Designing a nanobody against a STAS domain-containing protein from Clostridiaceae

Target sequence: MEKNKYPSCDVAGGGKVFLKGTKNGEKFKIIEMSAEEIKIKTSMKLELDAIVDLNISLESFLFEIDLKAIGKVVEKLESTEKYRIELIELSDKVKEEIDEIMRSTCNLD

Starting nanobody sequence: QVQLQESGGGLVQAGGSLRLSCAASGSISSNAWVTWYRQAPGKQREWVATMFSDLLRAYASSVEGRFTLSRDNAKNTVYLQMNSLKPEDTAVYYCNLKDKGGQYWGQGTQVTVSS

This is the structural model for those sequences.
Amino acid sequence: MEKNKYPSCDVAGGGKVFLKGTKNGEKFKIIEMSAEEIKIKTSMKLELDAIVDLNISLESFLFEIDLKAIGKVVEKLESTEKYRIELIELSDKVKEEIDEIMRSTCNLD
Amino acid sequence: QVQLQESGGGLVQAGGSLRLSCAASGSISSNAWVTWYRQAPGKQREWVATMFSDLLRAYASSVEGRFTLSRDNAKNTVYLQMNSLKPEDTAVYYCNLKDKGGQYWGQGTQVTVSS
Repeated sequence: MEKNKYPSCDVAGGGKVFLKGTKNGEKFKIIEMSAEEIKIKTSMKLELDAIVDLNISLESFLFEIDLKAIGKVVEKLESTEKYRIELIELSDKVKEEIDEIMRSTCNLD
Repeated sequence: QVQLQESGGGLVQAGGSLRLSCAASGSISSNAWVTWYRQAPGKQREWVATMFSDLLRAYASSVEGRFTLSRDNAKNTVYLQMNSLKPEDTAVYYCNLKDKGGQYWGQGTQVTVSS
């Protein structure tokens, strides 16, 4: 039984990732994103369960979308440069708005 | 019923900055979307930016990196900080609030950017 309330989308974009409580941010590129998680590529070394601040910029030809989120690293993917990060402390309203953007961007409706 | 009033427009030289305000007569719901549009003479109204929430904002590519939305909930006011202004930004700027009760428009504020 599989219900994917917030399907993932291969959106263009990137941003900066910061370990919570530090000044050192590193750039990242988005691999995939949904309203509940983001997969990123970054040279920053992140440990499982680390809490991060994410300044996410989604890009399209006609507009830019900025999202500030808090995340928890939940998986190291493949090598040490790719990570799956759960987006935490988002309200249901914000999740629905992100999902609308993902569905529109990736033609998931 | 919400009434909206824009302010902060004016005449500024290219490269300058202005901060527009959109003040609501009552609380702005956390579920409300606040959008700025602009219209130059003889042109169609153009979407500029939308604040979906304090965390989620969208901007037209023509203003990317130059305009920033913010909100002061205590004053029921959304701001549009406009930096690095260009003559092409000359227009009447309109604030729109959309929530479950409907849409509401202000009367607009003129921004004129001279070279």

The site on this STAS domain-containing protein has two main parts. One is a largely extended stretch from S60 to K68, including a short loop at F61 and L62 and a strand from F63 onward. The other is a helix bearing K93, V94, E97 and I98, with L90 in the loop just before it. Nanobody residues are numbered sequentially along the chain, without an antibody numbering scheme.

All structures and binding effects here are computed, and none has been measured. Each variant is compared with the baseline, the best design up to that point. The first baseline is the starting nanobody, which has no reliably predicted placement on the target.

Variant 1. S53→M puts a long, nonpolar side chain in place of a small hydroxyl group in the binder's CDR2 loop, where the serine has no dependable contacts. The replacement is predicted to be deleterious. The complex remains poorly defined, so there are no contacts to explain why.

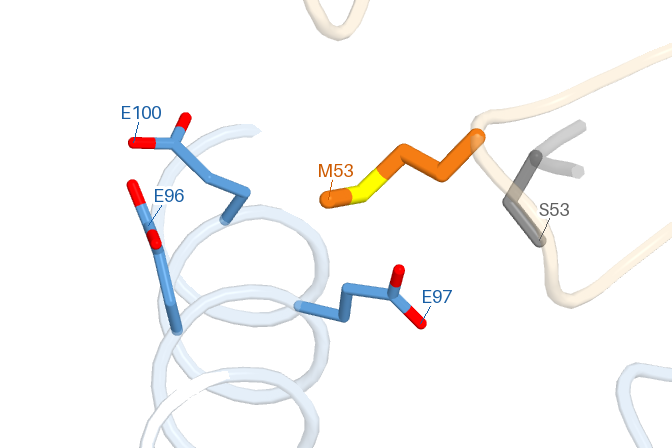
S53→M near target E96, E97 and E100, with the old binder laid onto the new pose, the old side chain in gray, the new one in orange and target residues in blue. In every panel, a dashed line is a polar contact in that particular model; the text goes by what most predictions agree on, which may be fewer bonds.

Variant 2. F52→D trades an aromatic ring in CDR2, so far without a known partner, for a short acid. Predicted binding is weaker. The placement is still uncertain, and the loss of nonpolar surface is only a possible cause.

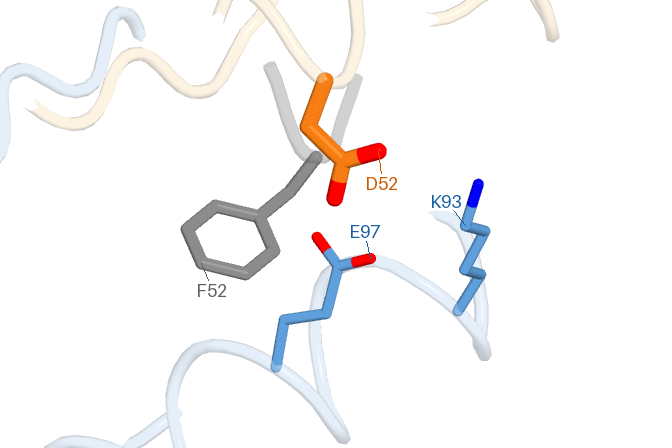
F52→D with target K93 and E97.

Variant 3. S30→L/L55→F adds hydrophobic bulk to both CDR1 and CDR2, at positions with no established contacts. The pair is disfavored by the calculation. No clear binding mode emerges, and the effects of the two replacements cannot be separated.

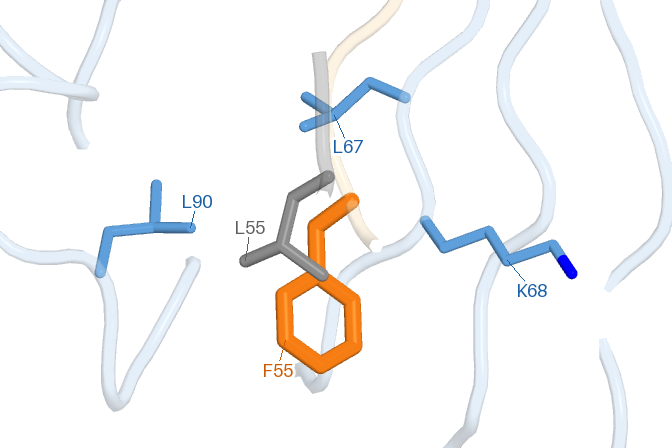
L55→F with target L67, K68 and L90.

Variant 4. L56→N exchanges a CDR2 leucine, whose contacts are also undefined, for a polar amide of similar size. This variant is predicted to bind more weakly. It too lacks a settled position, though the result may mean that nonpolar character matters here.

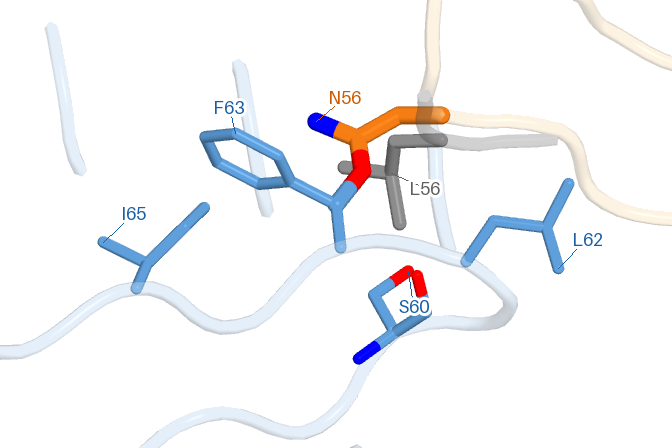
L56→N near target S60, L62, F63 and I65, with the old binder laid onto the new pose.

Variant 5. W33→R replaces a bulky CDR1 tryptophan, with no assignable contacts, by a flexible, positively charged residue. The replacement is predicted to be beneficial, and it joins the baseline. The nanobody now docks in a defined way, with R33 forming a salt bridge to E97 on the target helix. Binder L55, R57 and Y59 make backbone hydrogen bonds to target K68, D66 and E64, respectively, the alternating pattern of two paired β-strands. Position 33 probably suits a polar group that can engage the charged helix, and removing the large ring may matter as much as adding the charge.

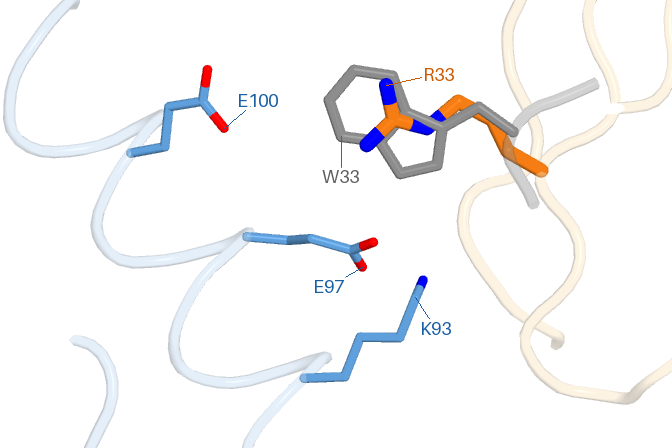
W33→R with target K93, E97 and E100.

Variant 6. F52→Y/L55→R adds a hydroxyl to the ring that packs against target E97, and puts a positive charge on the residue that pairs with and rests against target K68. Together they are predicted to be damaging. The docking becomes uncertain again. Arginine may be too long or too positive beside K68, but the tyrosine could equally be responsible.

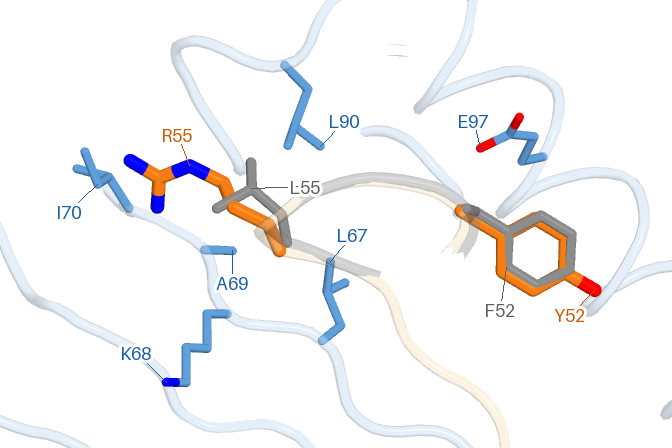
F52→Y/L55→R with target L67, K68, A69, I70, L90 and E97.

Variant 7. F52→K places a positive charge where the phenylalanine lies against target E97. Predicted binding is much weaker, and the defined placement is lost. Although lysine could in principle pair with the glutamate, the ring probably supplies a broad packing surface that a thin, charged chain cannot. A charged residue's carbon atoms can be useful packing partners too.

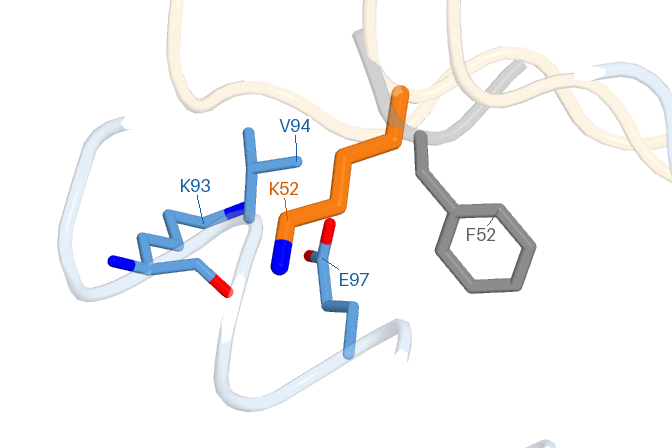
F52→K with target K93, V94 and E97, the variant laid onto the earlier design's pose.

Variant 8. L56→R changes a leucine that packs against target L67, E97 and I101, spanning the strand and the helix. The calculation strongly disfavors it, and no dependable complex remains. The leucine appears to occupy a largely hydrophobic groove, where an arginine would be costly to bury even with E97 nearby.

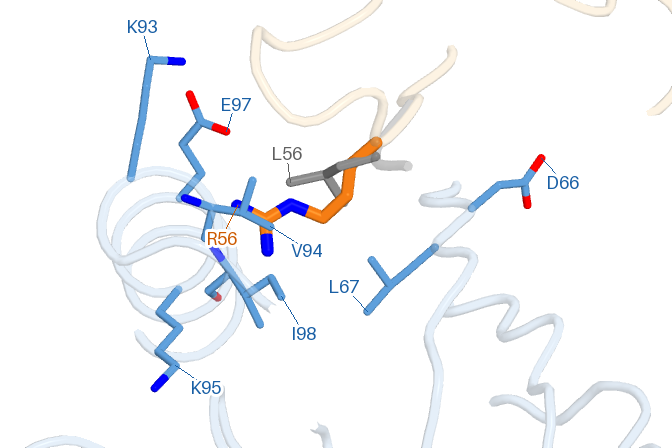
L56→R with target D66, L67, K93, V94, K95, E97 and I98, the variant laid onto the earlier design's pose.

Variant 9. L55→Y introduces a large aromatic side chain at the position that packs on target K68 and shares a backbone hydrogen bond with it. The variant is predicted to bind more weakly, and its position on the target is unresolved. Phenylalanine, arginine and tyrosine have now all appeared here in disfavored variants, suggesting limited room, although only tyrosine has been tested alone.

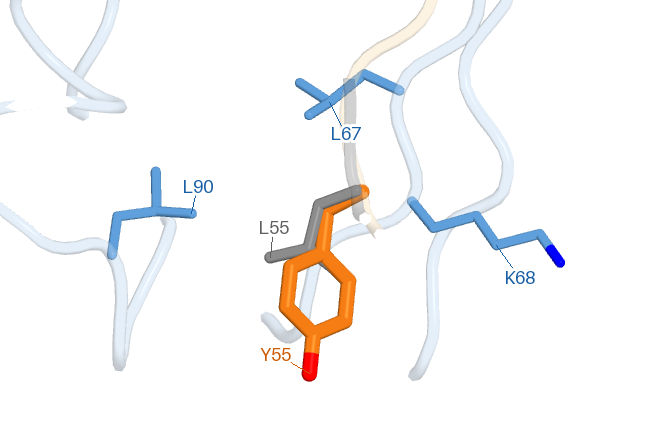
L55→Y with target L67, K68 and L90.

Variant 10. Y59→D puts an acid on the CDR2 residue whose backbone bonds to target E64. The replacement is predicted to be deleterious. The backbone bond survives, but D59 now lies close to the negative charge of target E64, and repulsion is a likely cost. The binder's own E64, a framework residue, also loses its contact with target E64, which had combined packing with a close approach of like charges.

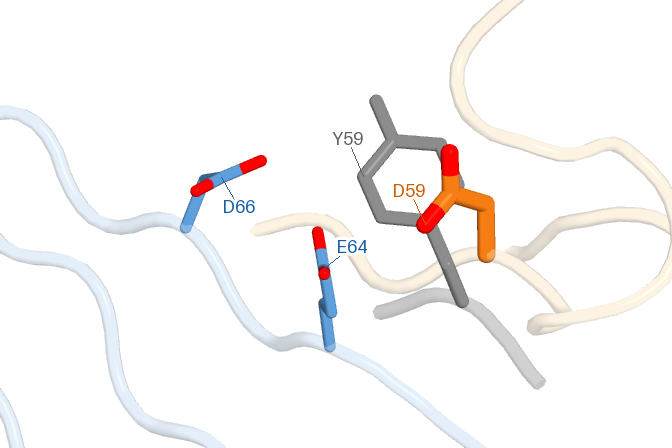
Y59→D with target E64 and D66.

Variant 11. L56→Y offers an aromatic ring to the groove where the leucine touches target L67, E97 and I101. It is predicted to be highly damaging. The nanobody no longer has a well-defined placement, plausibly because a rigid ring with a polar tip cannot fit the space that a branched aliphatic side chain fills.

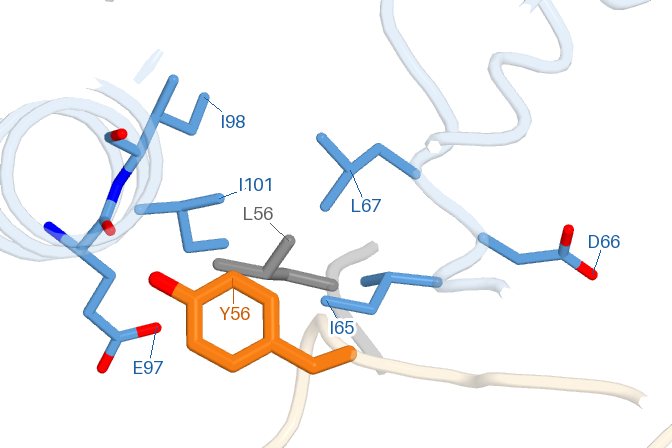
L56→Y with target I65, D66, L67, E97, I98 and I101.

Variant 12. R33→S/R57→L removes two positive charges. R33 forms the salt bridge to target E97, while R57 pairs with the backbone of target D66 and sits near the like charge of target K68. The combination is predicted to bind more tightly, and both replacements enter the baseline. S33 hydrogen-bonds to target K93, and binder F52 gains a backbone hydrogen bond to the same lysine. L57 keeps the pairing with D66 without the charge conflict. A smaller residue at 33 may let K93 approach the loops, and a neutral one at 57 may relieve repulsion, but neither can be credited alone. The salt bridge is evidently dispensable in this combination.

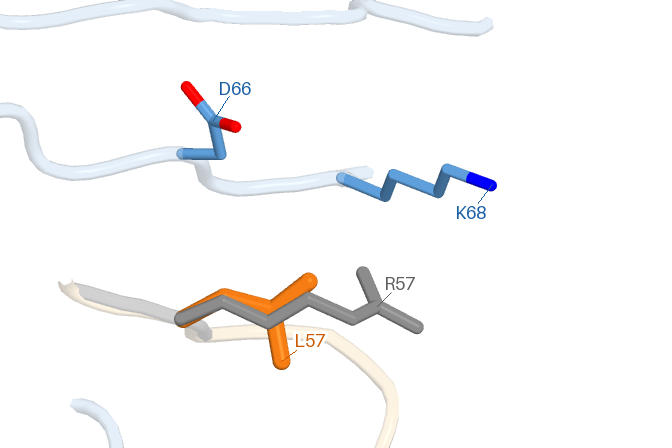
R57→L with target D66 and K68.

Variant 13. F52→M/Y59→D alters both the ring that packs on target E97, whose residue also makes a backbone hydrogen bond to K93, and the tyrosine paired with target E64. Predicted binding is far weaker, with no reliable docking. Y59→D was already unfavorable alone. Losing the ring at 52 may add to the damage, but the baseline has changed since then, so methionine's share is uncertain.

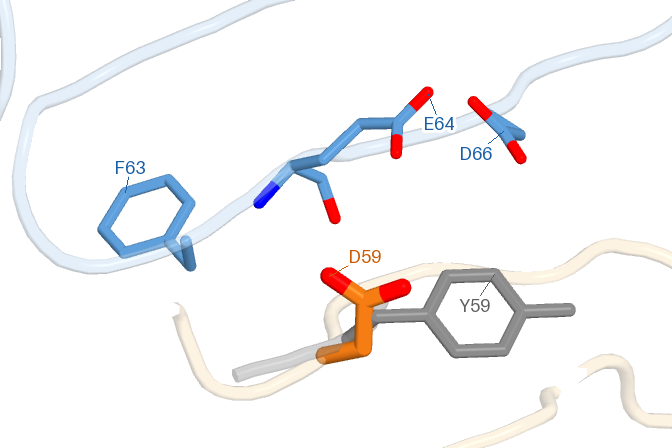
Y59→D with target F63, E64 and D66, the variant laid onto the earlier design's pose.

Variant 14. L55→N substitutes a compact amide for the leucine that packs against target K68 and pairs with its backbone. The replacement is predicted to be advantageous and is carried into the baseline. N55 retains those contacts and adds a hydrogen bond from its side chain to the K68 backbone. A small polar residue probably suits this spot beside the lysine better than a bulky or greasy one, though the comparison does not show how much the added bond contributes.

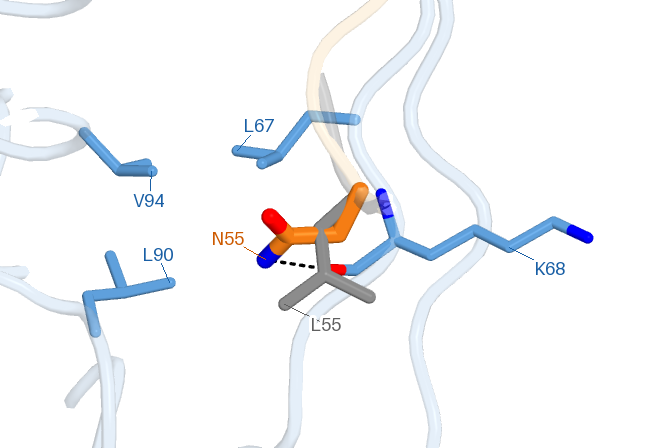
L55→N with target L67, K68, L90 and V94.

Variant 15. L56→S shrinks the leucine, which in this baseline packs on target L67 and E97, to a small polar residue. This variant is predicted to bind much more weakly. Its placement is undefined, probably because serine leaves the groove unfilled and removes the nonpolar link between strand and helix.

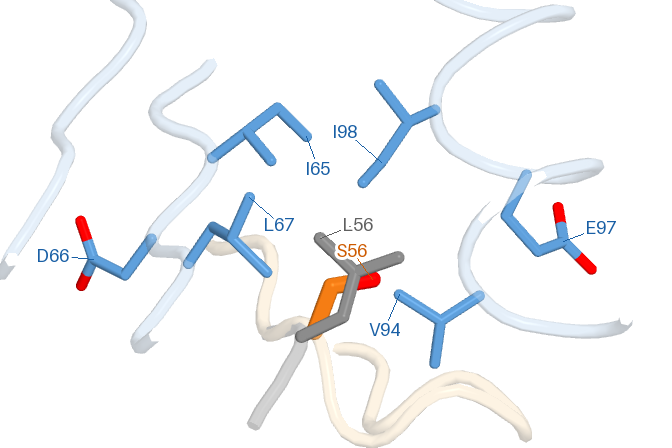
L56→S with target I65, D66, L67, V94, E97 and I98, the variant laid onto the earlier design's pose.

Variant 16. S53→D adds a negative charge at a residue that only grazes target V94. It is disfavored by the calculation. D53 makes the same glancing contact, while binder N55 loses its side-chain hydrogen bond to the K68 backbone. These small differences do not clearly explain the result. Since methionine was also disfavored, the loop may simply accommodate a small residue best at 53.

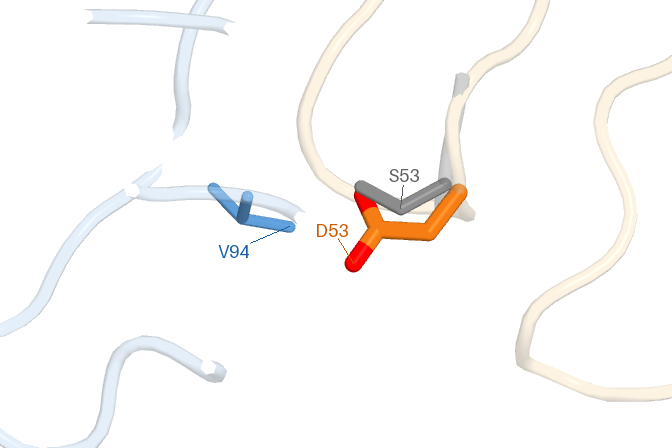
S53→D with target V94.

Variant 17. L56→F keeps the side chain that contacts target L67 and E97 hydrophobic, but makes it larger and flat. The replacement is predicted to be strongly deleterious, and the docking again becomes unreliable. Phenylalanine has no hydroxyl, so polarity alone is unlikely to explain the earlier tyrosine result. The groove seems to select for shape as well as hydrophobicity.

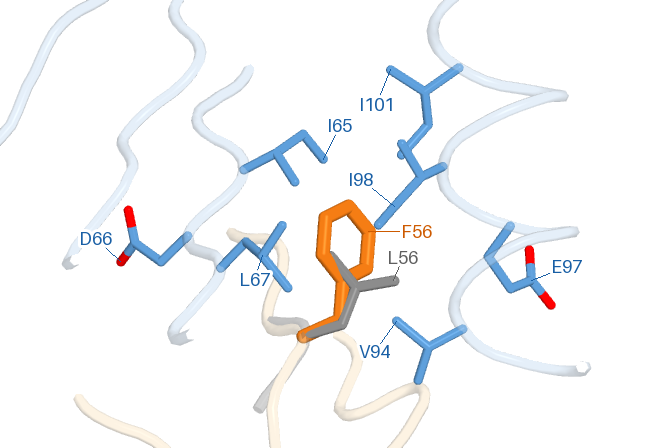
L56→F with target I65, D66, L67, V94, E97, I98 and I101.

Variant 18. N55→D swaps the amide for an acid of nearly the same shape, at a residue that packs on target K68 and bonds to its backbone through both main chain and side chain. The replacement is predicted to be neutral, and the baseline keeps N55. D55 preserves the backbone pairing and the packing but lacks the side-chain hydrogen bond. Compact size and polarity may therefore matter more than that bond, or the negative charge near K68 may compensate, although no salt bridge appears.

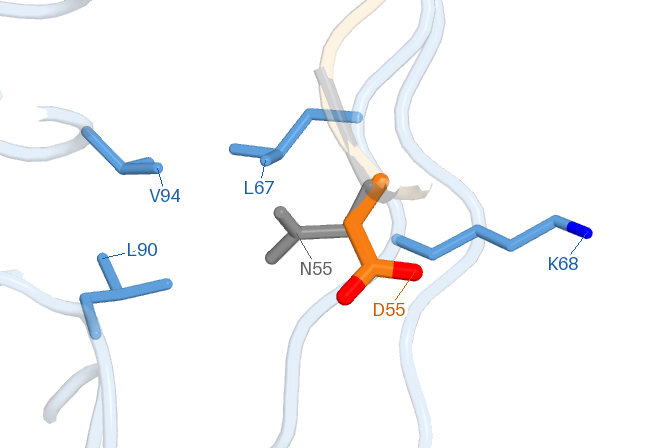
N55→D with target L67, K68, L90 and V94.

The best design overall is variant 14, which differs from the start by W33→S/L55→N/R57→L. The calculation favors it by a wide margin over the starting nanobody and gives it a well-defined interface.

Final nanobody sequence: QVQLQESGGGLVQAGGSLRLSCAASGSISSNASVTWYRQAPGKQREWVATMFSDNLLAYASSVEGRFTLSRDNAKNTVYLQMNSLKPEDTAVYYCNLKDKGGQYWGQGTQVTVSS

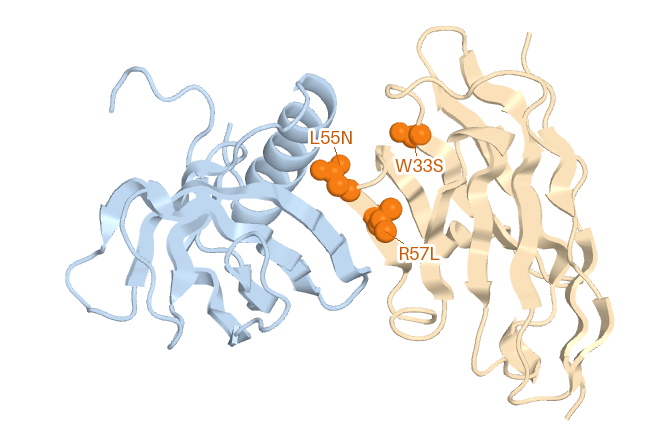
The final complex, with the target in pale blue, the binder in pale orange and the side chains that differ from the start as orange spheres.

For this target, the predictions favor a binder that pairs with the exposed strand while also gripping the helix. Binder N55, L57 and Y59 bond backbone to backbone with target K68, D66 and E64. The framework extends this contact: binder S61 hydrogen-bonds to the backbone of target F61, L62 and F63, and binder W47 packs on target F63. On the helix, target K93 is held by binder S33 and by backbone hydrogen bonds with binder N31, A32 and F52. Of these, N31 and A32 were never varied, nor were W47 and S61, so their roles rest on the modelled structure alone.

Among the side chains tried, the predictions favor leucine at binder position 56, packed against target L67 and E97, and phenylalanine at 52, against E97. They favor a compact polar residue at 55, either asparagine or aspartate, and the original serine at 53 and tyrosine at 59. Serine at 33 and uncharged leucine at 57 are favored as a pair. The choices to avoid, by the same predictions, are tryptophan at 33, a charge at 52, methionine or aspartate at 53, bulk at 55, an acid at 59 beside target E64, and above all a polar, charged or aromatic residue at 56.